The target is a TrkA C-terminal domain-containing protein from Streptomyces, possibly just one domain of it: MARCAGFDYALVRTVAPDLVTSIPLGRGQVRSKYGVTVVGIERPGEDFTYATAETVVQKGVVIVVTGKTHAVETFAELS

The starting binder is an antibody Fv, numbered sequentially along each chain: VH: QVQLKESGPDLVQPSQTLSLTCTVSGFSLTKYGVHWVRQPPGKGLEWVGTLNLAGDTYYNSALKSRLSISRDTSKNQVFLKLSSLETEDTAMYYCTREALRTISIGTMDYWGQGTSVTVSS VL: DIQMTQTTSSLSASLGDRVTFSCRASQDIDNYLNWYQQKPDGTVKLLIFYADKLESGVPSRFSGSGSGTDYSLTIANLEQEDFATYFCQQDDDIPVTFGSGTKLEIK

At the site, the heavy chain's CDR-H3 gathers around target Gln29, Lys33 and Tyr34, while CDR-H1 and CDR-H2 reach the helix bearing His70. The light chain meets target Arg27. Below, binder residues are marked heavy or light, and unmarked residues are the target's. All structures and binding outcomes here are predictions, with no affinity measurements behind them.

What happens if heavy Thr30 goes to Asn and light Tyr32 to Phe? The threonine rests against His70 and hydrogen-bonds to it through its backbone; the tyrosine lies against Arg27. The modelled interface improves, and this becomes the running best. Both new side chains keep their partners, though the backbone bond drops out. The contacts explain neither the gain nor which substitution supplies it.

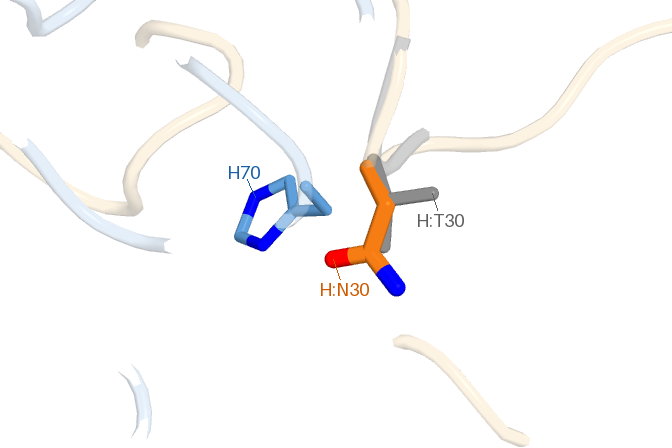
Heavy Thr30 to Asn beside His70, with the old side chain gray, the new one orange and target residues blue. Throughout, dashed lines are the polar contacts of just the one model drawn; the text goes by what most predictions agree on, which may be fewer bonds.

How about heavy Asn52 to His with light Asp91 to Lys? The asparagine hydrogen-bonds to the backbone of Ser32, and the aspartate grazes Gln29. Predicted binding is sharply reduced. The variant cannot be placed reliably, so its contacts are unknown. A bulkier ring, or a positive charge facing a basic site, could be responsible.

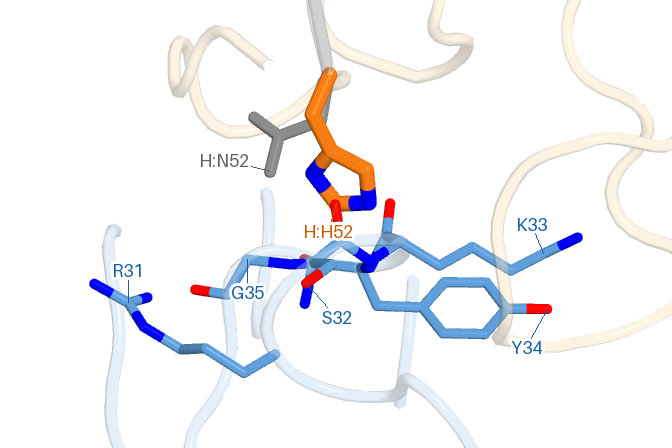
Heavy Asn52 to His near Arg31 through Gly35, with the variant laid onto the earlier pose.

What follows from heavy Ser104 to Ile and light Asp91 to Pro? The serine's backbone bonds to Lys33, while the aspartate again only brushes Gln29. The modelled interface deteriorates. Isoleucine keeps the bond and adds contact with Gln29, and proline remains marginal, but light Asp30 loses its packing against Arg27 and light Asp92 its bond to Gln29. Either substitution may unsettle the light chain's fit.

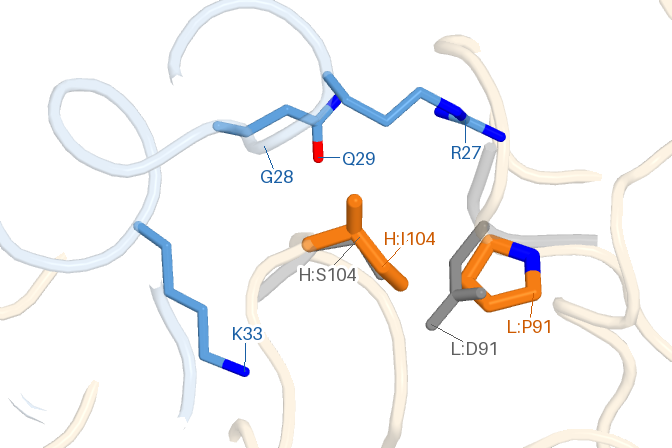
Heavy Ser104 to Ile and light Asp91 to Pro, with Arg27, Gln29 and Lys33.

Now, what of heavy Asn30 to Lys and heavy Leu53 to Ala? The asparagine touches His70; the leucine nestles among Tyr34, Ala71 and Thr74. Here predicted binding is greatly reduced. Lysine hardly reaches His70 or Thr74, alanine retains only a backbone bond to His70, and light Phe32 leaves Arg27. Emptying the leucine's niche is a likely cost, though the pair cannot be separated.

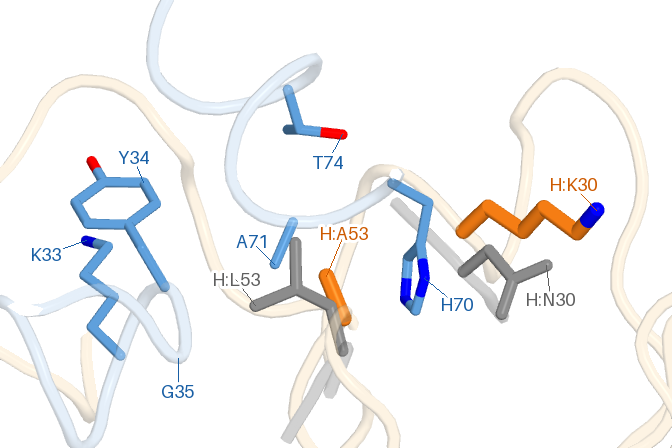
Heavy Leu53 to Ala and heavy Asn30 to Lys, with Tyr34, His70, Ala71 and Thr74.

What do heavy Ser104 to Asp and light Asp91 to Arg do, replacing a backbone partner of Lys33 and a faint neighbour of Gln29? Predicted binding is reduced. Aspartate keeps the backbone bond and touches Gln29 but forms no salt bridge, and arginine finds no lasting partner. The same light-chain contacts vanish as with isoleucine and proline, suggesting a problem of fit more than charge.

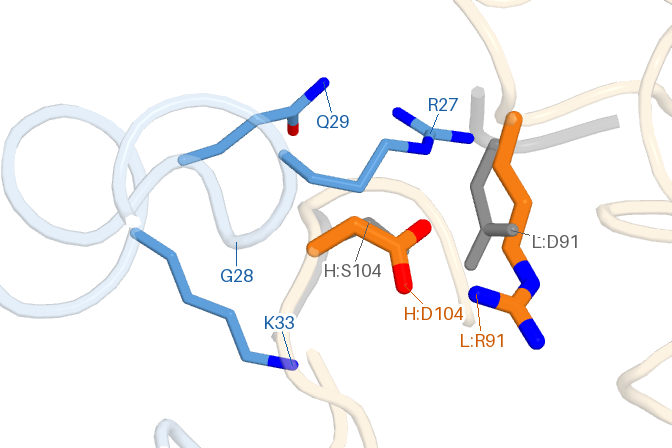
Heavy Ser104 to Asp and light Asp91 to Arg, with Arg27, Gln29 and Lys33.

Where do heavy Tyr58 to Phe and heavy Leu100 to Arg lead? The tyrosine leans on Ser32; the leucine meets Tyr34 through both side chain and backbone. Predicted binding is essentially unchanged, so the running best stays. These contacts survive, and arginine extends to Thr74 and Leu78 while heavy Leu53 loses Thr74. One contact may simply be traded for another.

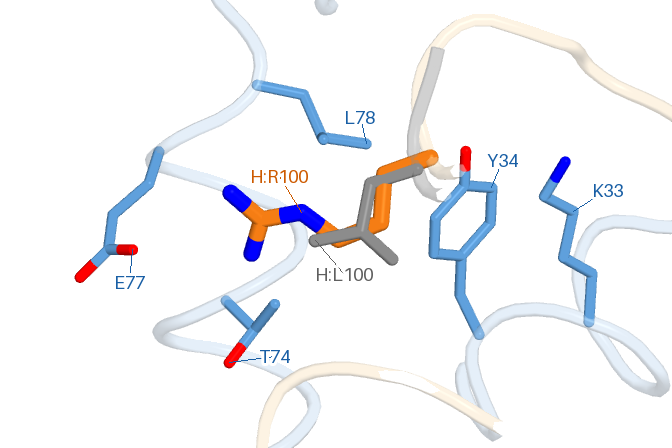
Heavy Leu100 to Arg, with Tyr34, Thr74 and Leu78.

What about heavy Ile103 to Gln alone? Isoleucine sits against Leu19 and Gly28 and pairs backbones with Gln29. The modelled interface holds about level, and the running best stands. Glutamine gives up Gly28 and Gln29 but still touches Leu19 and bonds to its backbone. Heavy Asn52 gains a bond to Arg31, while some packing around Lys33 and Arg27 goes. New hydrogen bonds plausibly offset the losses.

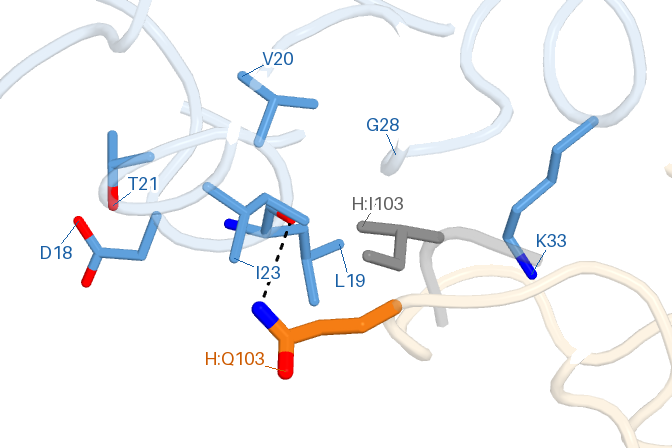
Heavy Ile103 to Gln, with Leu19, Val20, Ile23 and Gly28.

How does the site respond to heavy Leu100 to Phe and heavy Thr102 to Tyr? The leucine lies against Tyr34; the threonine bonds to Lys33 and Tyr34 through its backbone, and to Lys33 through its hydroxyl. The modelled interface deteriorates. Phenylalanine reaches Thr74 and Leu78, as arginine did, but tyrosine keeps only the backbone bonds. The missing side-chain bond is a reasonable suspect.

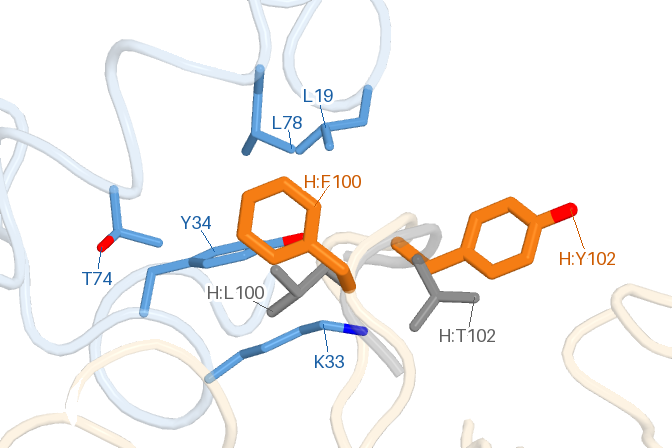
Heavy Leu100 to Phe and heavy Thr102 to Tyr, with Lys33, Tyr34, Thr74 and Leu78.

What comes of heavy Leu53 to Ile with heavy Tyr58 to Phe? The leucine contacts Tyr34, His70, Ala71 and Thr74, and the tyrosine contacts Ser32. Predicted binding is reduced. Every one of those partners is retained, so the contacts offer no explanation.

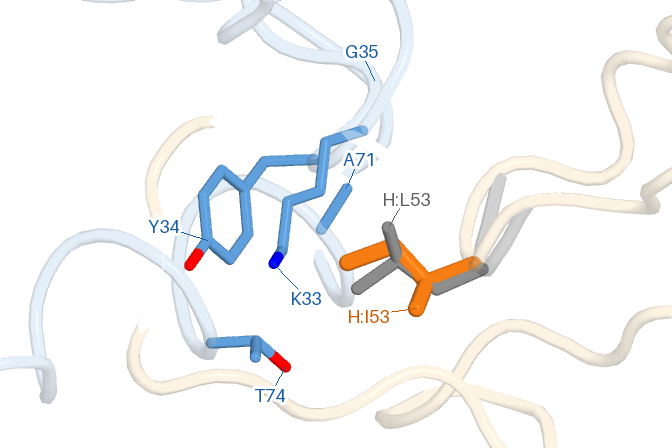
Heavy Leu53 to Ile, with Tyr34, Ala71 and Thr74.

And heavy Ala99 to Glu, where only the backbone currently bonds to Lys33? Predicted binding is improved, giving a new running best. Glutamate keeps that bond and adds a salt bridge to Lys33, while heavy Ile105 gains packing against Gln29. This lone substitution probably works by bringing a complementary charge to a lysine the loop already holds.

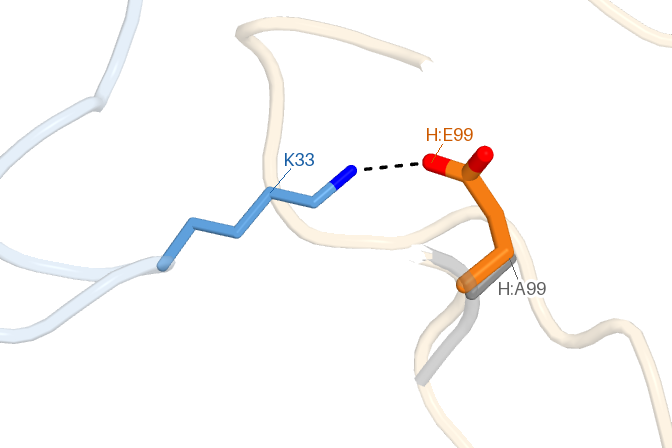
Heavy Ala99 to Glu beside Lys33.

What results from heavy Ala54 to Met and heavy Thr102 to Asp? The alanine's backbone bonds to Lys68, and the threonine holds Lys33 and Tyr34. The modelled interface deteriorates badly. Methionine touches Gly35 and Lys68 but loses the bond; aspartate keeps only the backbone bonds. Heavy Glu99's salt bridge and light Asp92's bond to Gln29 also disappear. Another acid may disturb the arrangement around Lys33, although methionine could share the blame.

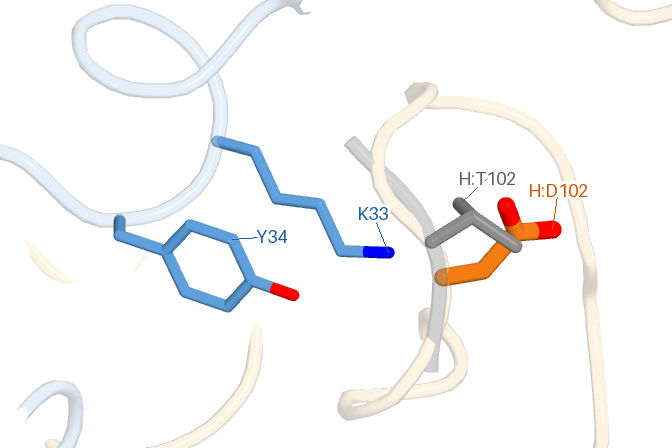
Heavy Thr102 to Asp, with Lys33 and Tyr34.

What does heavy Leu53 to Ile do by itself? Leucine now fits against Tyr34 and Ala71, with its backbone bonded to His70. Predicted binding is reduced. Isoleucine keeps all this and even adds Thr74, so lost contacts are not the cause. Branching closer to the backbone may suit this niche less well.

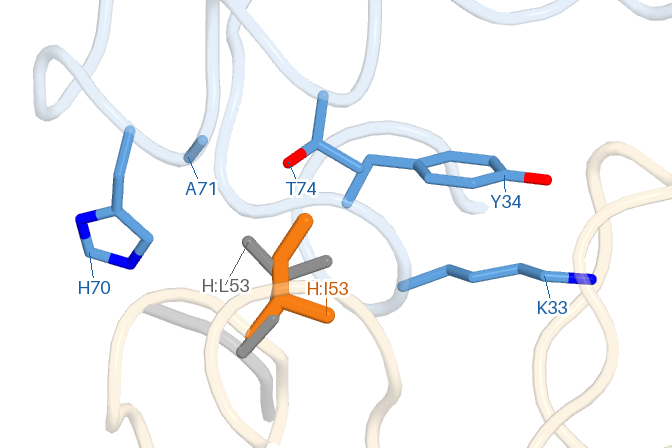
Heavy Leu53 to Ile, with Tyr34, His70, Ala71 and Thr74.

How do heavy Thr102 to Trp and heavy Ile103 to Asp fare? The threonine bonds to Lys33 and Tyr34; the isoleucine covers Leu19, Val20, Ile23 and Gly28 and pairs backbones with Gln29. The modelled interface deteriorates severely. Tryptophan retains just the backbone bond to Lys33. Aspartate touches Leu19 and bonds to Gln29's backbone, while heavy Ile105 loses its own bond there. Bulk beside Lys33 and charge on a nonpolar patch could both hurt.

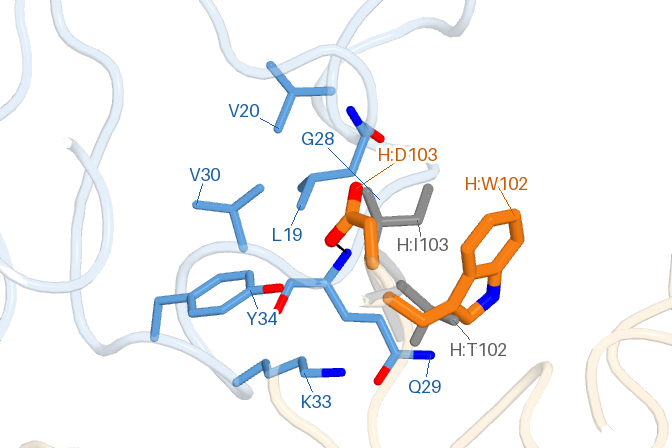
Heavy Ile103 to Asp and heavy Thr102 to Trp, with Leu19, Val20, Gln29, Lys33 and Tyr34.

What if heavy Lys31 goes to Leu and light Asp92 to Tyr? The lysine forms a salt bridge with Glu77; the aspartate forms one with Arg27 and also bonds to Gln29. Predicted binding is reduced. Leucine settles against Thr74 and tyrosine merely skims Gln29, which apparently cannot replace the lost charge pairs.

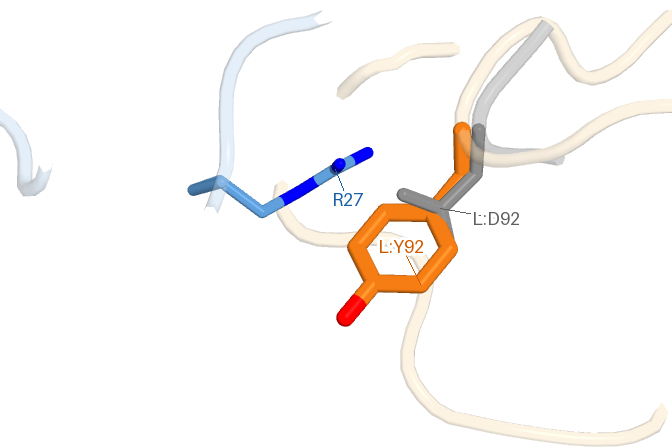
Light Asp92 to Tyr beside Arg27.

What should we expect from heavy Ile105 to Leu and light Phe32 to Arg? The isoleucine lies across Gln29, Ser32 and Lys33, bonding to Gln29 through its backbone; the phenylalanine rests against Arg27. The modelled interface improves, and the pair enters the running best. Leucine preserves those contacts. Arginine lies along Arg27 and bonds to its backbone, although light Asp92 loses its bond to Gln29. Nearby light Asp30 and Asp92 may temper the repulsion between the arginines, but neither substitution can be credited alone.

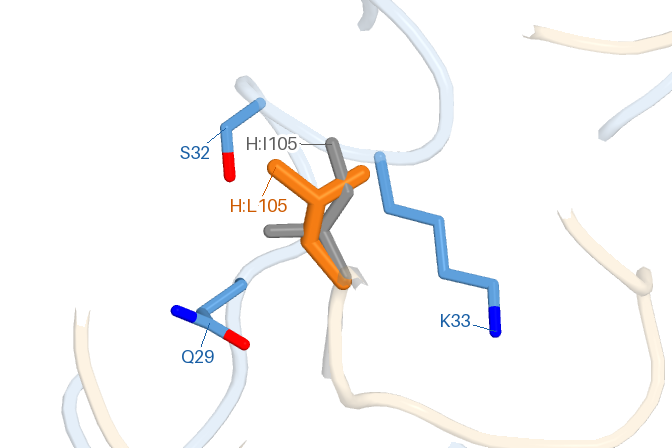
Heavy Ile105 to Leu, with Gln29, Ser32 and Lys33.

What then of heavy Leu105 to Trp, at that same spot across Gln29, Ser32 and Lys33? Predicted binding is reduced. Tryptophan touches the same residues and bonds to Ser32's backbone, but the backbone bond to Gln29 breaks. The large ring probably shifts the loop from a position that both leucine and isoleucine allow.

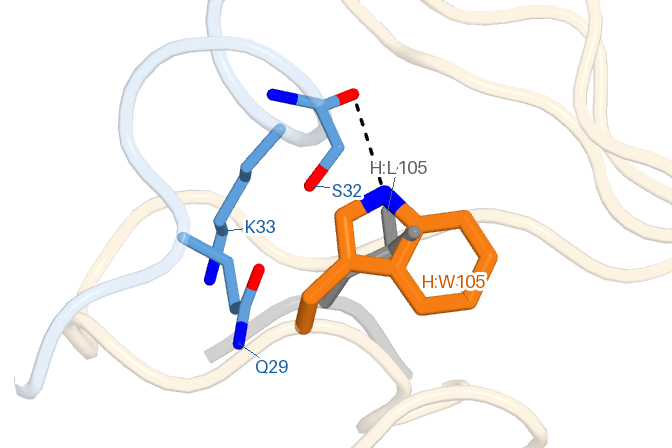
Heavy Leu105 to Trp, with Gln29, Ser32 and Lys33.

How do heavy Ser104 to Trp and light Arg32 to Val play out? The serine's backbone bonds to Lys33, and the arginine engages Arg27. The modelled interface deteriorates greatly. Tryptophan lies against Leu19, Ile23, Gly28 and Gln29, while valine makes no persistent contact. Heavy positions 99 and 104 lose their backbone bonds to Lys33, which light Asp91 now meets in a salt bridge. The binder seems to have shifted, through added bulk, the loosened hold on Arg27, or both.

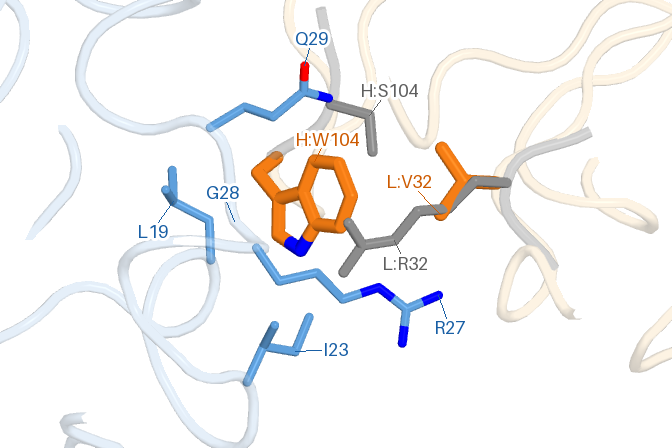
Heavy Ser104 to Trp and light Arg32 to Val, with Leu19, Ile23, Arg27 and Gln29, the old binder laid onto the new pose.

The best design overall carries heavy Thr30 to Asn, Ala99 to Glu and Ile105 to Leu, plus light Tyr32 to Arg by way of Phe. Its interface is confidently modelled, and predicted binding is greatly improved over the start: VH: QVQLKESGPDLVQPSQTLSLTCTVSGFSLNKYGVHWVRQPPGKGLEWVGTLNLAGDTYYNSALKSRLSISRDTSKNQVFLKLSSLETEDTAMYYCTREELRTISLGTMDYWGQGTSVTVSS VL: DIQMTQTTSSLSASLGDRVTFSCRASQDIDNRLNWYQQKPDGTVKLLIFYADKLESGVPSRFSGSGSGTDYSLTIANLEQEDFATYFCQQDDDIPVTFGSGTKLEIK

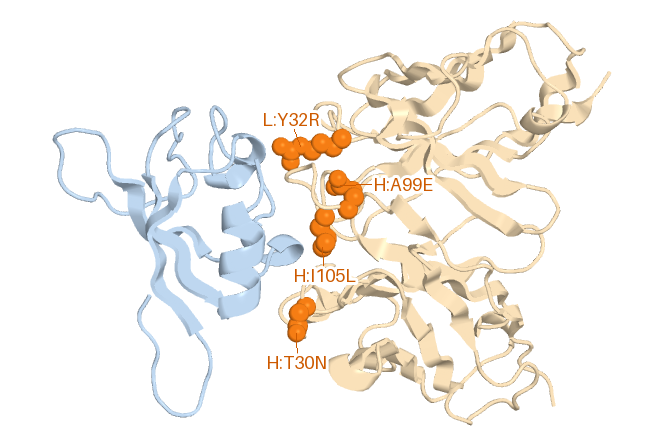
The final complex, target pale blue and binder pale orange, with side chains that differ from the start as orange spheres.

So what does this target want? The predictions favor surrounding Lys33 with heavy Glu98 and Glu99, the hydroxyl of heavy Thr102 and CDR-H3 backbone bonds. They favor leucine at heavy 53 against Tyr34 and Ala71, and a medium aliphatic side chain at heavy 105. Heavy 103 takes isoleucine or glutamine against Leu19, and asparagine at heavy 30 sits well against His70. Around Arg27, they favor light Asp30 and Asp92, with a side chain at light 32 long enough to lie alongside it.

The predictions argue against isoleucine at heavy 53 and tryptophan at heavy 105. Less certainly, since these substitutions came in pairs, they discourage replacing heavy Asn52, Thr102 or light Asp91, enlarging heavy Ala54 or Ser104, shrinking heavy Leu53, putting an acid at heavy 103, and giving up salt bridges. Extra contact seems of little use here when it costs the bonds that position CDR-H3.